# Mutating a minibinder against a bacterial DUF5758 domain-containing protein

The surface that the binder covers on this target, a bacterial DUF5758 domain-containing protein, is made of short strands and neighboring loops, with a mix of aromatic, proline and charged residues.

Target sequence: MQCPETGTYTAYKKANNLIVELEIPYDALRSSATSRKCRASKAKVISITDLAGHPAGDRVLSDYAYSPKIEYIVGQTIEIPNFDTNRWRECAPGIHHYITREEAVKHEN

Starting binder, 83 residues: GPTYLDLHKDIAKKAKKKGISSVDDLMKFYEEELDKYDLNESIEKGKNYIEVDMYSQNSGKPTEAFRIELDGGNIKVEKVPPQ

Structure prediction before any mutation:
Amino acid sequence: MQCPETGTYTAYKKANNLIVELEIPYDALRSSATSRKCRASKAKVISITDLAGHPAGDRVLSDYAYSPKIEYIVGQTIEIPNFDTNRWRECAPGIHHYITREEAVKHEN
Amino acid sequence: GPTYLDLHKDIAKKAKKKGISSVDDLMKFYEEELDKYDLNESIEKGKNYIEVDMYSQNSGKPTEAFRIELDGGNIKVEKVPPQ
Repeated sequence: MQCPETGTYTAYKKANNLIVELEIPYDALRSSATSRKCRASKAKVISITDLAGHPAGDRVLSDYAYSPKIEYIVGQTIEIPNFDTNRWRECAPGIHHYITREEAVKHEN
Repeated sequence: GPTYLDLHKDIAKKAKKKGISSVDDLMKFYEEELDKYDLNESIEKGKNYIEVDMYSQNSGKPTEAFRIELDGGNIKVEKVPPQ
């Protein structure tokens, strides 16, 4: 299993070609299976950096074609009320993330 | 603007071009392509098709669903009622 089964951990997600650092709190539901992709029911936004790691402001709007608009704001916690607890549905509802920054940077859009 | 139907048809065209001809490979390809858009979906397999449920972040129910069917070397896409 890719993400820790318990406890608080740091995670990373690409949004609008920036990297969002997330804190997955101890009380978040979390799920992963055989791929490197993980899901969580909630996450606190810690920082936003460009691909090279330089600070890139305090908010980013994830506004890809087809996708729901989600704004990541440093200091705020995002909660997903329809989190899917089936770990084998690796792309089901949840805050999708990677455990390492490098994996998030390599994510293709 | 672009629709989920257009997206699923585009993915099916790519899958056909890559020679995808098994349900397992079709499911894997759809998972990979949809992941590029940070979408929420679940996929179930049937005998010769997959069904893809598309979710919003605010609902416990899928908002749209699609059947992608392998048919004699073609890949057909149909919008279906969500589960």

All structures and binding outcomes here are computed, and none is measured. Each candidate is compared with the baseline, the best design so far. The first baseline is the starting binder, which the prediction cannot place with confidence. Headings name binder residues.

## Tryptophan in place of Asp35, glutamine in place of Asn40

These mutations, in helix 2 and strand 1, are predicted to stabilize the complex and enter the baseline. The binder now has a defined position. Its Trp35 lies against target Lys37, Cys91, His96, Tyr98 and His107 and hydrogen-bonds to Tyr98, while its Gln40 rests on target Pro93 and bonds to the Gly94 backbone. The broad indole plausibly suits this ring-rich patch better than a small carboxylate, though neither mutation is tested alone.

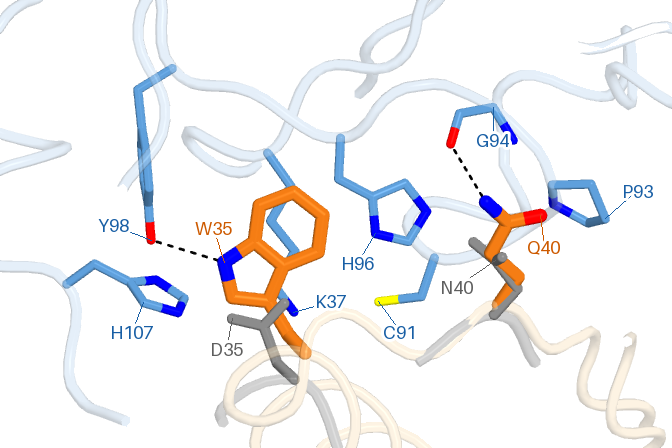
Tryptophan in place of Asp35 and glutamine in place of Asn40 near target Pro93, His96 and Tyr98, with old side chains gray, new ones orange and target residues blue. These views use one predicted model apiece and draw its polar contacts as dashes; the text goes by what most predictions agree on, which may be fewer bonds.

## Aspartate in place of Trp35, glutamate in place of Lys36

The candidate falls far behind in the prediction and cannot be placed reliably. Besides the indole, helix 2 gives up Lys36, which forms a salt bridge with target Glu108. A glutamate there might repel that partner.

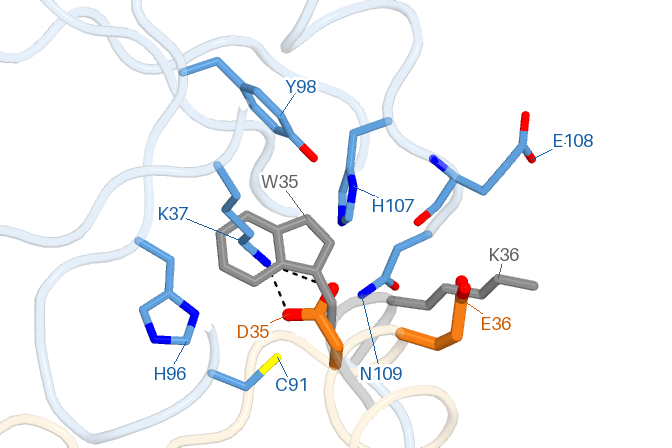
Aspartate in place of Trp35 and glutamate in place of Lys36, near target Tyr98, His107 and Glu108.

## Arginine in place of Gln40, glutamine in place of Glu41

Changing strand 1 this way is predicted to be damaging, and leaves the binding mode uncertain. In the baseline, binder Gln40 bonds to target Gly94, and binder Glu41 pairs its backbone with target Cys91 and Ala92. Arginine may fit this close approach poorly, but either mutation could be responsible.

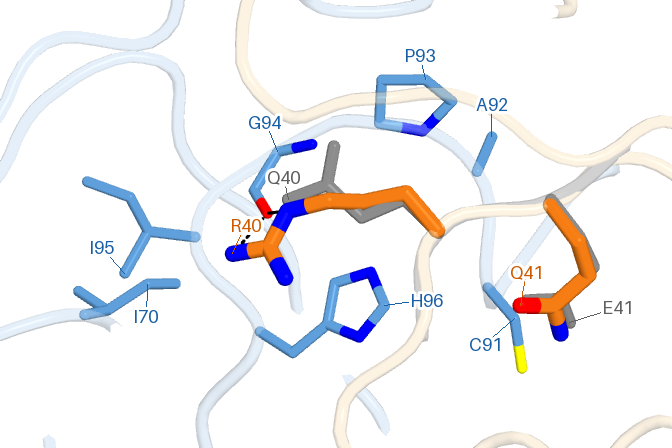
Arginine in place of Gln40 and glutamine in place of Glu41, near target Cys91, Pro93 and Gly94.

## Phenylalanine in place of Trp35, methionine in place of Lys36 and Leu39

The prediction has this trio strongly destabilizing the complex, with no dependable arrangement left. Phenylalanine stays aromatic but cannot hydrogen-bond to target Tyr98, and Met36 has no charge to offer target Glu108. The binder's loop residue Leu39, which touches target Ser67, may also matter.

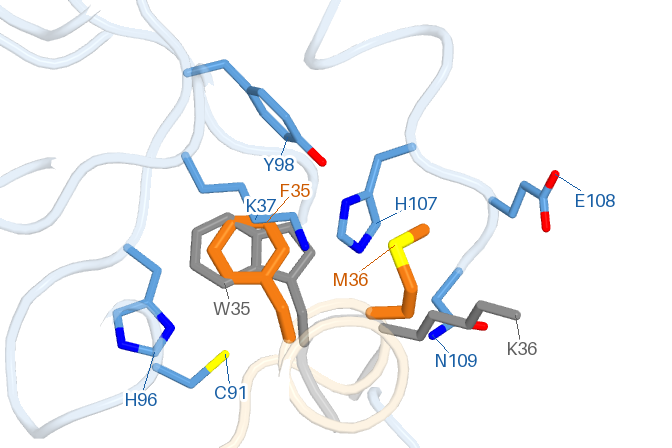
Phenylalanine in place of Trp35 and methionine in place of Lys36, near target His96, Tyr98 and Glu108.

## Aspartate in place of Trp35, isoleucine in place of Leu39

This pair comes out behind in the prediction, without a trustworthy placement. Isoleucine alters the shape of the side chain beside target Ser67, but losing the indole's broad contact seems the likelier cause.

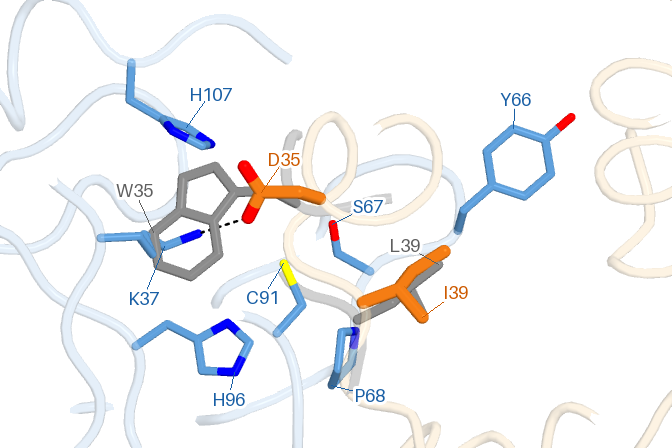
Aspartate in place of Trp35 and isoleucine in place of Leu39, near target Ser67, Cys91 and His96.

## Aspartate in place of Trp35, phenylalanine in place of Tyr37

These helix 2 mutations are predicted to destabilize the complex, whose geometry becomes unclear. Binder Tyr37 lies against target Ala65 and Tyr66, and phenylalanine removes only its hydroxyl. Suspicion again falls on Asp35, since every design carrying it lacks a well-defined position.

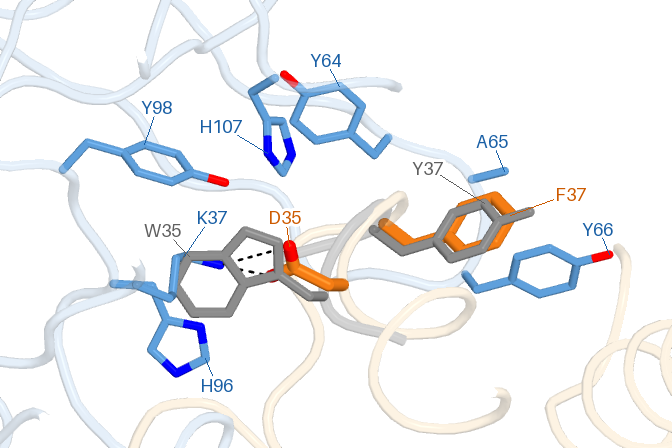
Aspartate in place of Trp35 and phenylalanine in place of Tyr37, near target Tyr66, His96 and Tyr98.

## Threonine in place of Asp38, aspartate in place of Glu41

The predicted effect is damaging, and the model no longer settles on a binding mode. In the loop after helix 2, threonine cannot reproduce the salt bridge from binder Asp38 to target Lys13. Aspartate, a poor strand former, may also disturb the backbone pairing with target Cys91.

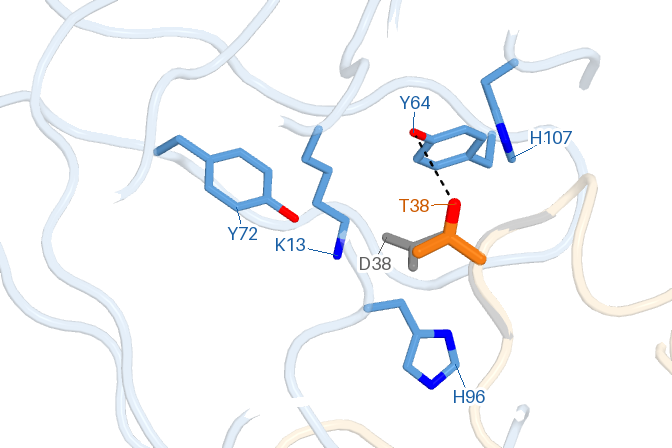
Threonine in place of Asp38, near target Lys13, Tyr64 and Tyr72.

## Isoleucine in place of Leu7, asparagine in place of Ser56, proline in place of Gln57

This candidate comes out ahead in the prediction and becomes the baseline. At the end of strand 2, binder Ser56 and Gln57 only graze the target, whereas Asn56 meets target Pro68 and Pro57 meets both Pro68 and Ile70. A rigid, nonpolar ring plausibly suits that pair.

In helix 1, Ile7 loses leucine's contact with target Tyr66. The whole binder also shifts, bringing its Glu31 against target Cys91 as its Trp35 leaves that residue, so the gain cannot be assigned to one mutation.

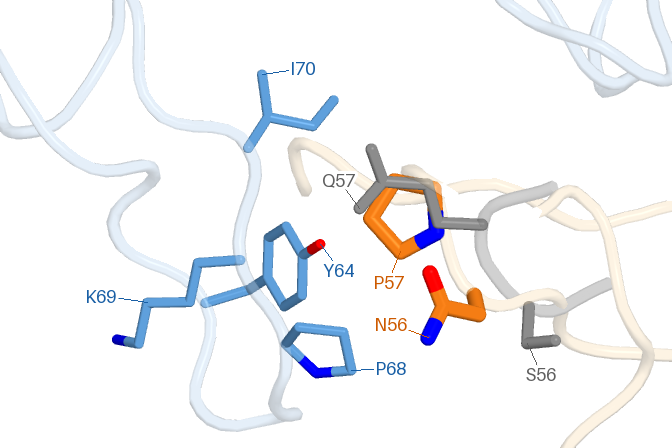
Proline in place of Gln57 and asparagine in place of Ser56, near target Pro68 and Ile70.

## Leucine in place of Ile7 and Glu64

Both mutations are kept, as together they are predicted to be advantageous. Binder Leu7 regains target Tyr66, and binder Pro2 and Tyr4 pick up contacts with the same target loop. In strand 3, Glu64 touches target Tyr66 but its replacement has no lasting partner. Leucine at position 7 may fit the aromatic ring better than isoleucine, although removing the nearby charge could also help.

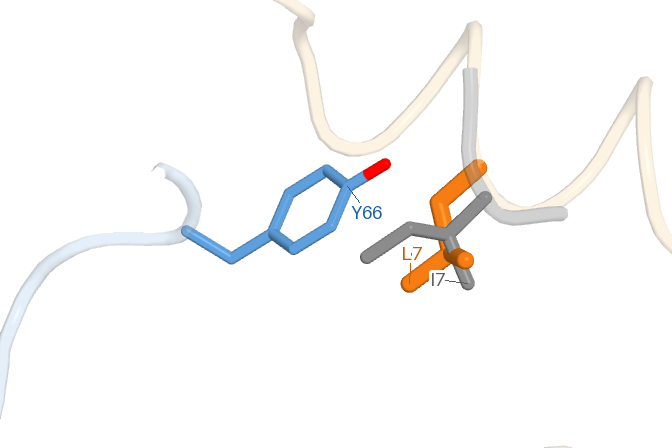
Leucine in place of Ile7, beside target Tyr66.

## Lysine in place of Tyr37, valine in place of Glu41

The pair is predicted to stabilize the complex and joins the baseline. By now binder Glu41 only brushes the target, whereas Val41 sits against target Cys91 and pairs with its backbone, perhaps because valine favors strands. Binder Gln40 regains target Pro93, and binder Asn58 bonds to the target's Lys69 backbone. The binder's new Lys37 gives up tyrosine's contact with target Tyr66 and scarcely reaches target Asn109, so its contacts offer no reason for the gain.

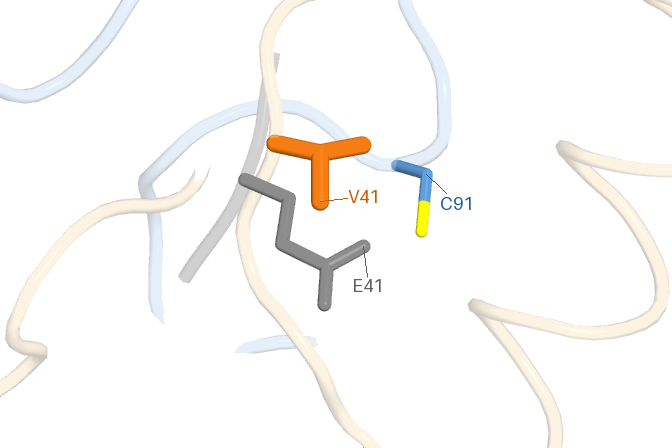
Valine in place of Glu41, beside target Cys91.

## Glycine in place of Glu31, asparagine in place of Leu34

This candidate lands far behind in the prediction. Despite the like charge of target Glu90, binder Glu31 hydrogen-bonds to the backbone of Glu90 and Cys91. Glycine loses those bonds, Asn34 loses leucine's faint touch on target Cys91, and binder Val41 no longer presses against it. Both new residues may also loosen helix 2.

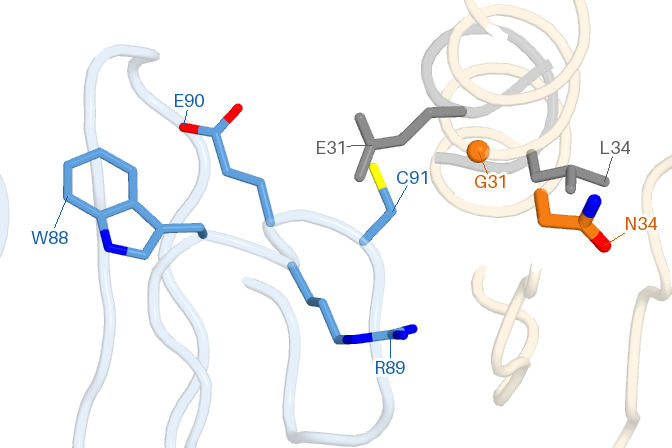
Glycine in place of Glu31 and asparagine in place of Leu34, near target Glu90 and Cys91.

## Glutamine in place of Glu32, leucine in place of Gln40

Together these are predicted to be damaging. In helix 2, neutral Gln32 gives up the salt bridge with target Lys37. Binder Leu40 keeps target Pro93 and adds His96, but cannot bond to the Gly94 backbone. The added nonpolar contact apparently does not repay the lost polar ones.

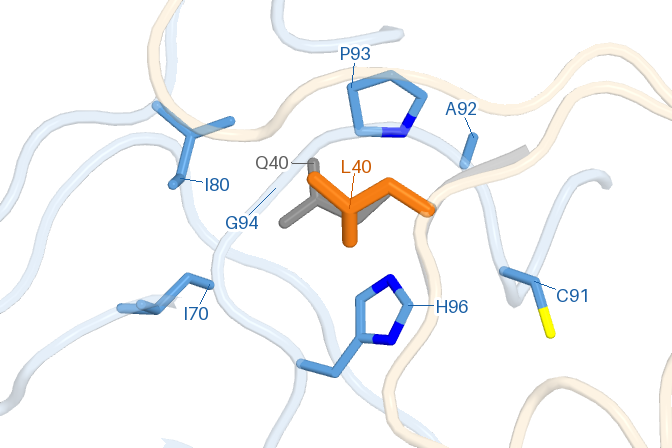
Leucine in place of Gln40, near target Pro93, Gly94 and His96.

## Aspartate in place of Lys36, arginine in place of Lys37

A large destabilization is predicted. Binder Asp36 trades the salt bridge with target Glu108 for one with target Lys13 and moves against target His96, while binder Glu31 loses its bonds to the target backbone. Binder Arg37 stays as marginal as the lysine. The charge reversal probably draws helix 2 into a poorer position, despite the new contacts.

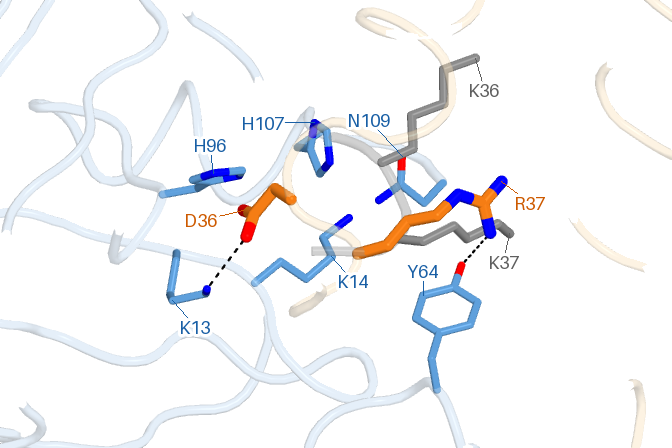
Aspartate in place of Lys36 and arginine in place of Lys37 near target Lys13, His96 and Asn109, with the old binder laid onto the new pose.

## Glutamate in place of Val41, glutamine in place of Pro57

Restoring these two starting residues is predicted to be severely damaging, and the binder's placement becomes uncertain. Valine's fit against target Cys91 and proline's against target Pro68 and Ile70 are removed together. An earlier baseline held a defined position with both starting residues, so their cost seems to depend on the surrounding sequence.

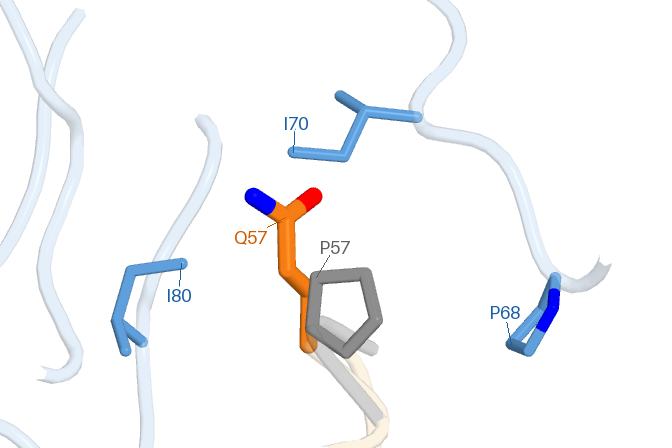
Glutamine in place of Pro57 near target Pro68 and Ile70, with the variant laid onto the earlier design's pose.

## Tryptophan in place of Thr3, serine in place of Tyr55

The prediction puts this candidate far behind. Near the binder's N-terminus, Trp3 only skims target Tyr66, as threonine does. In strand 2, serine is probably too short to replace the Tyr55 ring against target Pro93. Binder Glu31 also loses its hydrogen bonds, and binder Pro57 leaves target Ile70.

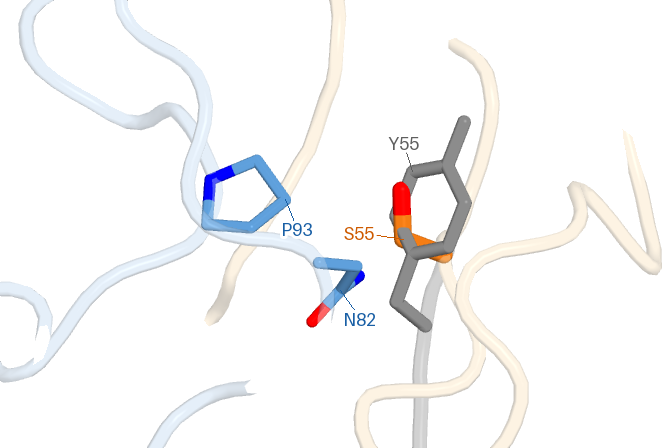
Serine in place of Tyr55, near target Asn82 and Pro93.

## Glutamine in place of Leu7, phenylalanine in place of Tyr55

These mutations are predicted to destabilize the complex. Binder Gln7 still meets target Tyr66 and binder Phe55 still meets target Pro93, so the contacts do not explain the decline. A polar residue in helix 1 or the missing hydroxyl could be responsible.

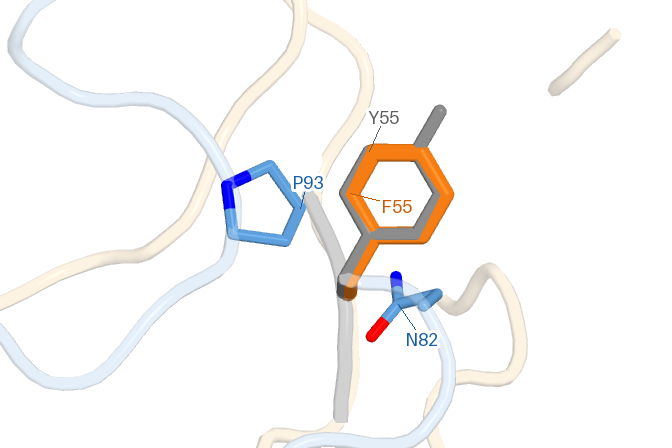
Phenylalanine in place of Tyr55, near target Asn82 and Pro93.

## The final design

The best design is the baseline carrying Trp35, Lys37, Gln40, Val41, Asn56, Pro57 and Leu64. It comes out far ahead of the start in the prediction, with a confidently modelled interface.

Final sequence: GPTYLDLHKDIAKKAKKKGISSVDDLMKFYEEELWKKDLQVSIEKGKNYIEVDMYNPNSGKPTLAFRIELDGGNIKVEKVPPQ

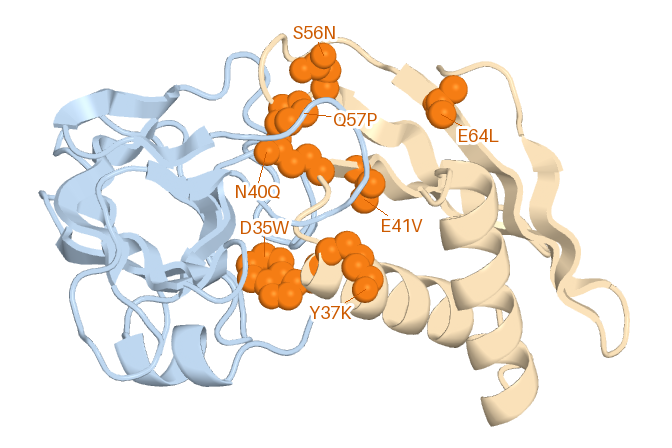
The final complex, with the target pale blue, the binder pale orange and side chains that differ from the start as orange spheres.

## What this target wants from a binder

Because mutations come in groups, preferences at single positions are inferences. On helix 2, the predictions favor tryptophan at 35 against target His96 and Tyr98, flanked by polar partners: binder Glu31 for the target backbone at Glu90 and Cys91, Glu32 for target Lys37, Lys36 for target Glu108 and, in the next loop, Asp38 for target Lys13.

On strand 1, they favor glutamine at 40 to reach target Gly94 and valine at 41 to pair with target Cys91. Binder Ser42 and Glu44 also engage target Arg89, but are untested. Elsewhere, the preferred binder residues are Tyr55 against target Pro93, Asn56 and Pro57 at the target's Pro68 and Ile70, and Leu7 against target Tyr66.

The predictions argue against removing the indole at 35, placing an acid at 36, stripping the side chains at 31 or 55, and trading salt bridges and hydrogen bonds for extra nonpolar contact.